# Shaping an antibody interface on Blochmannia sulfurtransferase

The surface this antibody Fv covers on Blochmannia sulfurtransferase is mostly helical, with aromatic and methionine side chains lying beside polar and acidic ones. Every structure and binding outcome here is computed rather than measured.

Target sequence: MNQDKTNIITDLNGYLINTQDWNEKIAIKLAQSEGIILNSIHWKIIYFVRMFYQEYSMFPKIQTLINIIATQHNQKKGNSRYLIQLFPKKSVAQQIAKIAGLPKPKKCL

Starting Fv: VH: QVQLVESGGGVVKPGGSLRVSCVVSGFTFLISIMHWVRQAPGKGLEWVSSILALEGYTNYAESVKGRFTISRDNAKNSLYLQMNSLRAEDTAVYYCARVNELLGGHLVFDPWGQGTLVTVSS VL: QAVVTQPPSVSGAPGQRVIISCTGSGSNTLRGNSVHWYQQLPGTAPKLLIYGNNKRASGVPDRFSGSKSGTSASLAITGLQAEDEADYYCQSYLKGNPAVFGGGTKLTVL

Co-folded model of the target and the binder:
Amino acid sequence: MNQDKTNIITDLNGYLINTQDWNEKIAIKLAQSEGIILNSIHWKIIYFVRMFYQEYSMFPKIQTLINIIATQHNQKKGNSRYLIQLFPKKSVAQQIAKIAGLPKPKKCL
Amino acid sequence: QVQLVESGGGVVKPGGSLRVSCVVSGFTFLISIMHWVRQAPGKGLEWVSSILALEGYTNYAESVKGRFTISRDNAKNSLYLQMNSLRAEDTAVYYCARVNELLGGHLVFDPWGQGTLVTVSS
Amino acid sequence: QAVVTQPPSVSGAPGQRVIISCTGSGSNTLRGNSVHWYQQLPGTAPKLLIYGNNKRASGVPDRFSGSKSGTSASLAITGLQAEDEADYYCQSYLKGNPAVFGGGTKLTVL
């Protein structure tokens, strides 16, 4: 049994203040606030972007995420429309970063 | 079964060059971040370099920047470390290791190869 | 490996419990960062033991456990066996270094 709401400190836009506080329970709550129930494909993307950020100190290009999905699943799911279905708000990158407990991505460059 | 097999270690003089290789099987190399980690004789583990095979993103420890180059050949499921301007302190067993993405998105190495010894001596 | 500290050695008799610590030093802190543990048997490559502070890797017996408290992490081994004699390394993510290892702890089984 763990305390849920008292340990989540976010900015006004819902990004974790300290990305090092992130865990899977926090991710579920961040996703719920975005209207998302995380499935196995969501988790693979979330884990990849967290791993990538730890390695390179940057958010990966959206095309990289599309290529990851295409490599692990079939090409029907390796496209931007499927990624938008998984993360449907106005910026896919921003929504993923928020749920993954990463800083807000700069505009995709 | 996942396997990582290093090769190409040997004896080289200071200032020399050597390339070590790692051939992998049993997992999807293309989407993996592969690492080199070294261990000087009788010493601890030191991270050296990493590469994402799919898109060639690389990273290096400060101690090797400008001297070492990590690369891969995706068709051969092979990882390489080109080591130039070698120094005595580069003497170590060089391991290749895979980040296991299924372990919660952590930068954890699972598995490791058995290593290849590089000796830099005059 | 200056920024993450482990005791250089620990020892215990068969059947006993030992604890190996992993502590961040200087401006390094383990708060929010996961700590991972590797076992290196003599003459072999390291093997993943514990990841994410307290999760056992596949095939690791439950007598191995990990924990984290504030700026420190611990690996506990209960029911100590002769084959546990090895070097143990903690690993974390630290600013400027994606994979920082502790200096290692030699476990001797008496």

Numbering is sequential along each chain, rather than following an antibody scheme. Binder residues are labelled heavy or light. Each mutant is compared with the parent sequence, meaning the best design so far.

## 1. Heavy Y57A

Does heavy Y57A disrupt association with the target? Yes, severely, according to the prediction. In the parent sequence, this CDR-H2 tyrosine packs against target F52 and Y56, with a backbone hydrogen bond to the latter. The mutant has no reliable placement, probably because alanine cannot replace the ring's broad contact. Tyrosine stays.

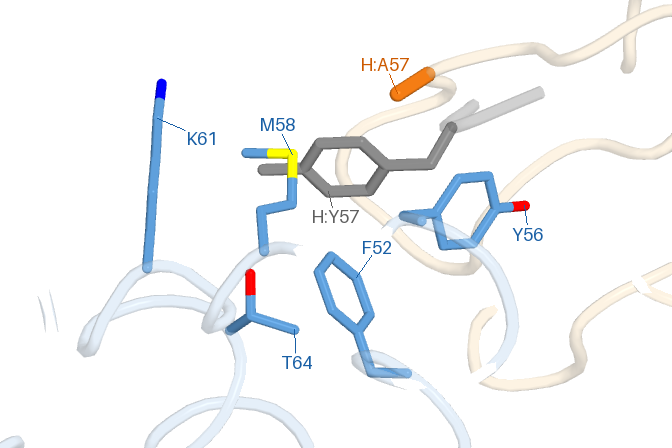
Heavy Y57A near target F52 and Y56, with the old side chain gray, the new one orange and target residues blue. Throughout, dashed lines are the polar contacts of just the one model drawn; only those that persist from model to model count as bonds in the text.

## 2. Heavy L30K

Does heavy L30K favour binding or disfavour it? It strongly disfavours predicted binding. The CDR-H1 leucine only grazes target T71, yet with lysine the complex cannot be modelled confidently. So small a contact does not explain the loss. Leucine is retained.

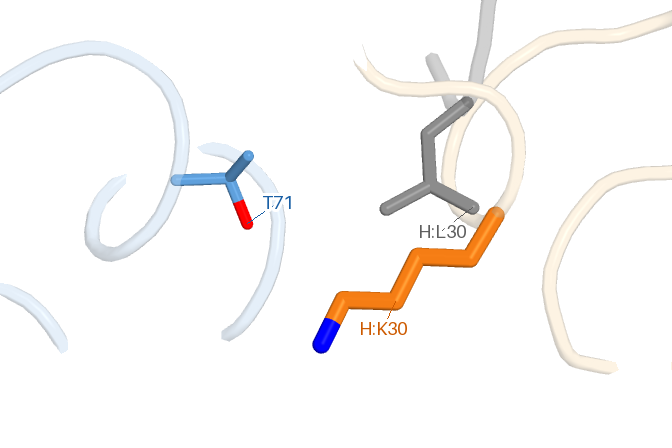
Heavy L30K beside target T71.

## 3. Heavy L54W and G105V

What is the expected effect of heavy L54W with heavy G105V? Much weaker binding is expected. Heavy L54 in CDR-H2 rests on target N67, while heavy G105 in CDR-H3 skims target Y47, R50, M51 and Q54. The mutant finds no dependable pose. Added bulk could crowd either site, and neither substitution is kept.

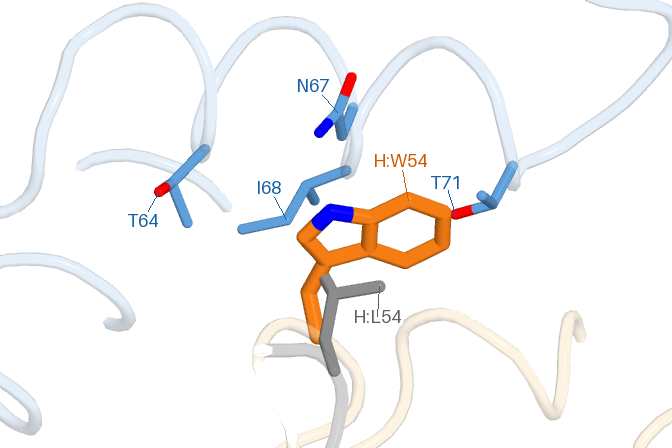
Heavy L54W near target T64, N67, I68 and T71.

## 4. Heavy L107S and light P98R

Would you keep or drop the mutant with heavy L107S and light P98R? Keep it, since predicted binding improves. In CDR-H3, serine preserves leucine's packing on target Q54 and E55 and adds hydrogen bonds to target E55 and the M51 backbone. A small hydroxyl plausibly suits this polar spot. In CDR-L3, arginine gives up proline's contact with target E55.

Elsewhere, light N97 engages target Q54 and heavy E101 reaches target Y47, while hydrogen bonds from heavy S50 to target E55 and heavy E55 to target N67 disappear. Both substitutions enter the parent sequence, their separate contributions unknown.

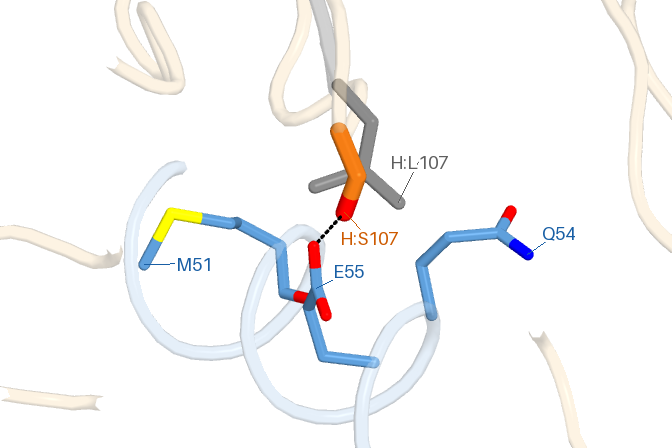
Heavy L107S beside target M51, Q54 and E55.

## 5. Heavy E101V and light N33K

What would you predict for target engagement with heavy E101V and light N33K? Probably weaker engagement. In CDR-H3, valine keeps glutamate's packing on target Y47 and M51 and adds F48, while lysine in CDR-L1 loses asparagine's faint contact with target Q54. Valine looks suited to its nonpolar neighbours, so the contacts leave the decline unexplained. The pair is dropped.

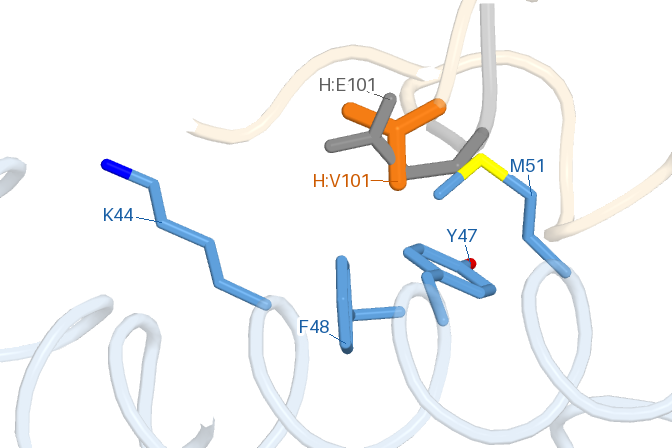
Heavy E101V near target Y47, F48 and M51.

## 6. Heavy E55F and light G32P

Say we introduce heavy E55F and light G32P: gain, loss or no real change? A large predicted loss. Heavy E55 in CDR-H2 packs against and hydrogen-bonds to target T64, and light G32 in CDR-L1 brushes target Q20. The mutant's placement is uncertain. Phenylalanine cannot make that hydrogen bond, and proline restricts the backbone, so either could be responsible. Neither is kept.

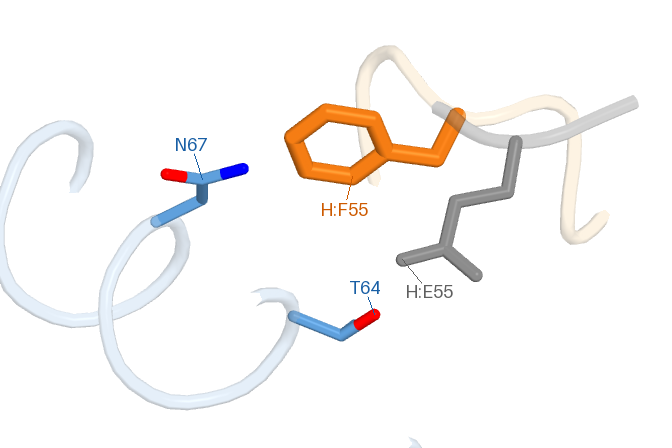
Heavy E55F near target T64 and N67.

## 7. Heavy I31P and G105N

Do heavy I31P and heavy G105N disrupt association? Yes, predicted association falls sharply. Heavy I31 in CDR-H1 packs on target I68, T71 and Q72, and heavy G105 shares a backbone hydrogen bond with target M51. No convincing complex emerges for the mutant. Proline may distort its loop, or asparagine may not fit where glycine approaches so closely. The parent sequence stands.

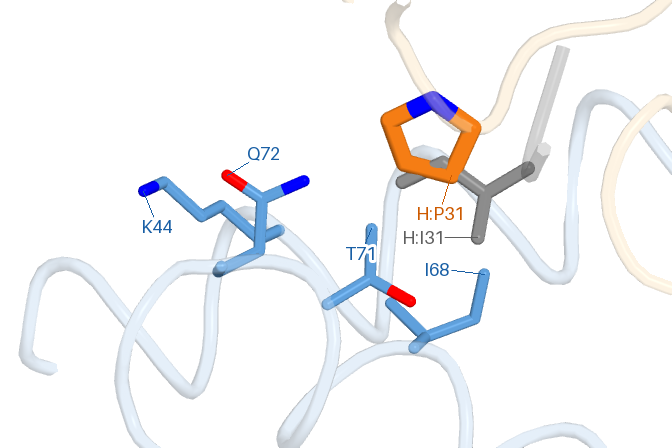
Heavy I31P near target I68, T71 and Q72.

## 8. Heavy E101V and L103K

Does heavy E101V with heavy L103K favour binding or disfavour it? The prediction favours it. Valine packs on target Y47 and M51, as glutamate does. Also in CDR-H3, lysine lightly touches target E24, where leucine has no lasting contact, so opposite charges may help.

Heavy G104 gains a backbone hydrogen bond to target E24, light S34 bonds to target Q20, and heavy S50 regains target E55. Meanwhile, heavy G105 loses its bond to target M51 and heavy S107 leaves target E55. Both substitutions carry forward. Valine also appears in mutant 5, so its partner substitution evidently matters.

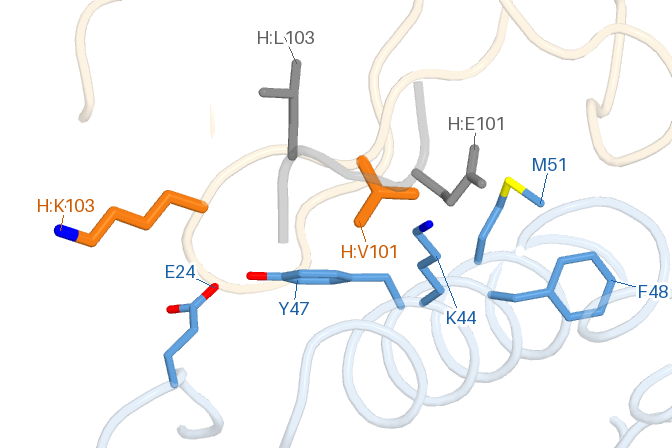
Heavy E101V and L103K near target E24, Y47 and M51.

## 9. Heavy E55G and light G96K

What should we expect from heavy E55G with light G96K? Binding is expected to diminish greatly. Glycine loses glutamate's packing and hydrogen bond with target T64, while the CDR-L3 lysine, like the glycine it replaces, merely grazes target S57. Hydrogen bonds from heavy S50 to target E55 and heavy L52 to target Y56 also vanish, although light Y93 gains one to target E55. A loosened CDR-H2 is a plausible cause, and the pair is discarded.

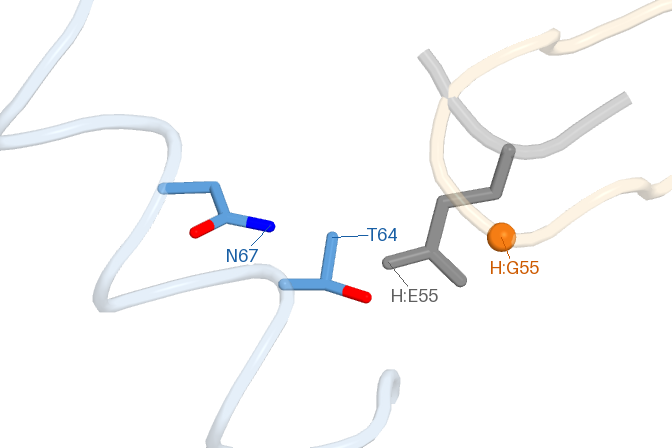
Heavy E55G near target T64 and N67.

## 10. Heavy L54I

Would you keep or drop heavy L54I? Either way, predicted binding hardly shifts. Isoleucine packs on target N67 just as leucine does, suggesting that similar size and hydrophobicity suffice. Light S34 loses its hydrogen bond to target Q20 at no evident cost. The parent sequence keeps leucine.

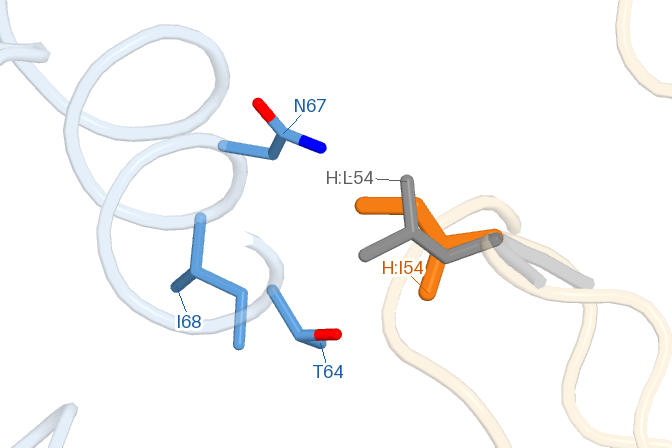
Heavy L54I near target T64, N67 and I68.

## 11. Heavy L54I and light G32D

What do you predict when heavy L54I is paired with light G32D? Probably no change in engagement. Isoleucine again preserves the packing on target N67, and aspartate, like glycine, only brushes target Q20. This edge seems to tolerate a negative charge without rewarding it. Neither substitution is adopted.

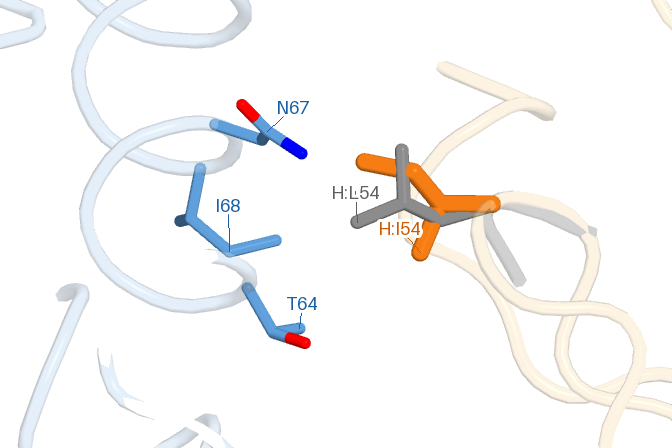
Heavy L54I, from the paired mutant, near target T64, N67 and I68.

## 12. Heavy S107Q

Say we engineer in heavy S107Q: gain, loss or no real change? A predicted loss. Glutamine keeps serine's packing on target Q54, adds M51 and hydrogen-bonds to the target R50 backbone. Heavy N59 also gains contacts with target E55 and Y56. However, heavy H35 loses its hydrogen bond to target E55, as does light S34 to target Q20. The longer side chain may shift the interface enough to outweigh its new contacts. Serine stays.

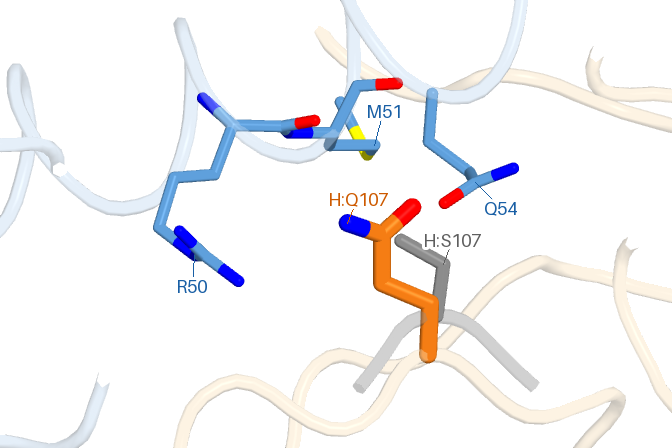
Heavy S107Q beside target R50, M51 and Q54.

## 13. Heavy F109L and light R98P

Do heavy F109L and light R98P disrupt association? No, they are predicted to promote it. The restored proline packs on target E55, whereas arginine has no stable contact. Heavy position 109 in CDR-H3 stays clear of the target with either residue, so any effect there is presumably indirect.

Heavy H35 now packs on target E55, heavy E55 regains its hydrogen bond to target N67, and the heavy S107 backbone bonds to target Q54. Heavy L52 stops packing on target Y56, and light N97 loses a bond to target S57. Both substitutions carry forward and share the credit.

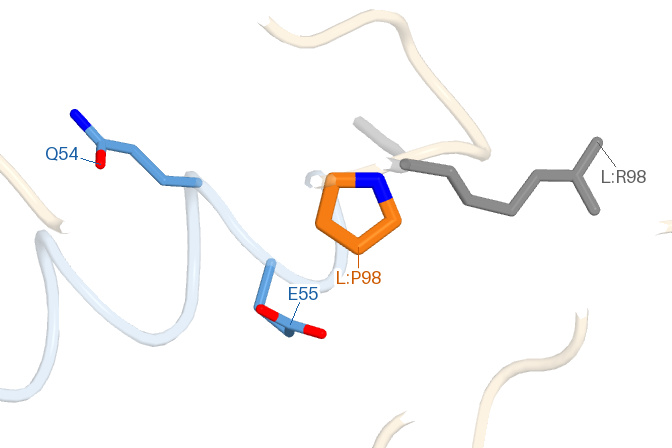
Light R98P near target Q54 and E55.

## 14. Light G32F and N33D

Do light G32F and light N33D favour binding or disfavour it? Neither, the prediction suggests. Phenylalanine loses glycine's marginal contact with target Q20, while aspartate keeps asparagine's. This part of CDR-L1 appears to contribute little directly, and the parent sequence is unchanged.

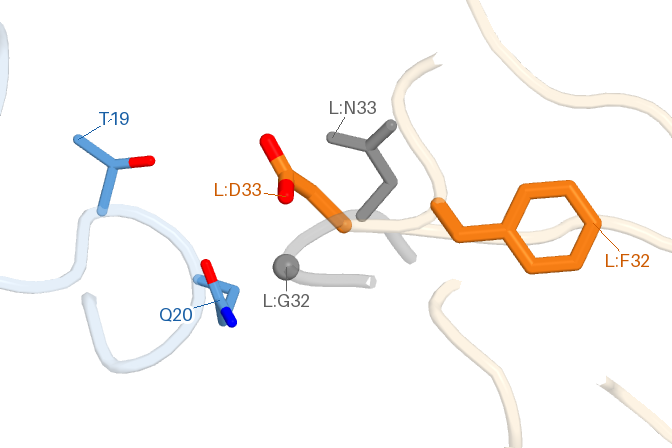
Light G32F and N33D near target T19 and Q20.

## 15. Light Y93S

What is the expected effect of light Y93S? Essentially no change in binding is expected. The CDR-L3 tyrosine packs against and hydrogen-bonds to target Q54, and serine does neither. A new backbone hydrogen bond from heavy G105 to target Q54 may compensate. Tyrosine remains.

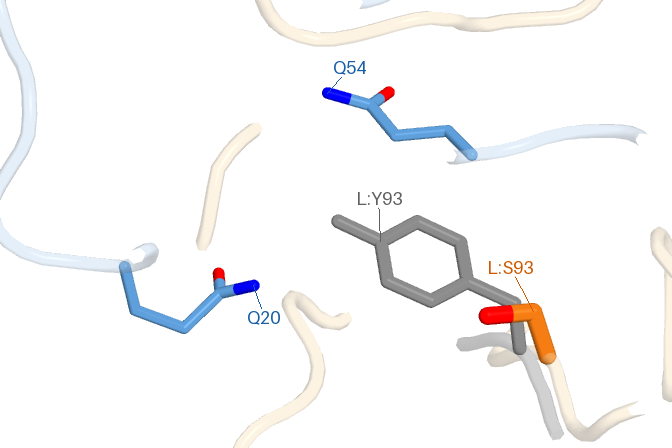
Light Y93S near target Q20 and Q54.

## 16. Heavy S50H

Would you keep or drop heavy S50H? Keep it, because predicted binding improves. At this CDR-H2 position, histidine preserves serine's hydrogen bond to target E55 and adds packing on target E55 and Y56. The ring probably fills space that serine leaves empty while still satisfying the carboxylate. It joins the parent sequence.

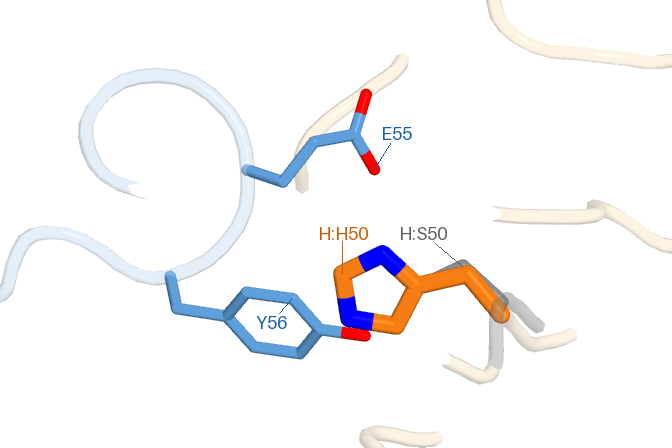
Heavy S50H beside target E55 and Y56.

## What this target wants from a binder

Mutant 16 is the best overall, with a confidently modelled interface and far better predicted binding than the start. It carries heavy S50H, E101V, L103K, L107S and F109L.

Final Fv: VH: QVQLVESGGGVVKPGGSLRVSCVVSGFTFLISIMHWVRQAPGKGLEWVSHILALEGYTNYAESVKGRFTISRDNAKNSLYLQMNSLRAEDTAVYYCARVNVLKGGHSVLDPWGQGTLVTVSS VL: QAVVTQPPSVSGAPGQRVIISCTGSGSNTLRGNSVHWYQQLPGTAPKLLIYGNNKRASGVPDRFSGSKSGTSASLAITGLQAEDEADYYCQSYLKGNPAVFGGGTKLTVL

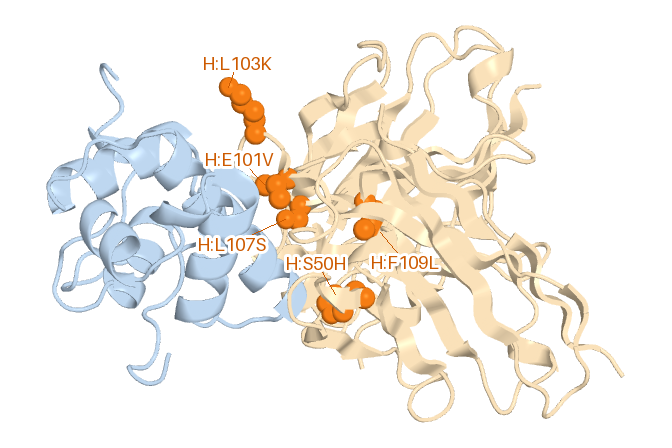
The final complex, with the target pale blue, the binder pale orange and side chains that differ from the start as orange spheres.

The predictions favour surrounding target E55 with hydrogen-bonding histidines at heavy 35 and 50, flanked by heavy I33 and light P98. They favour an aromatic ring at heavy 57 against target F52 and Y56, and nonpolar packing from heavy L52 on target F48 and F52, heavy V99 and V101 on target M51, and heavy I31 on target I68.

At the polar sites, the favoured design has glutamate at heavy 55 for target T64 and N67, a small serine at heavy 107 by target Q54, and lysine at heavy 103 near target E24. Heavy 54 accepts leucine or isoleucine, and light 32, 33 and 93 tolerate some change.

The predictions argue against alanine at heavy 57, lysine at heavy 30 and glutamine at heavy 107. Replacing heavy E55 or G105, or putting proline at heavy 31 or tryptophan at heavy 54, also looks risky, though that evidence comes only from paired substitutions.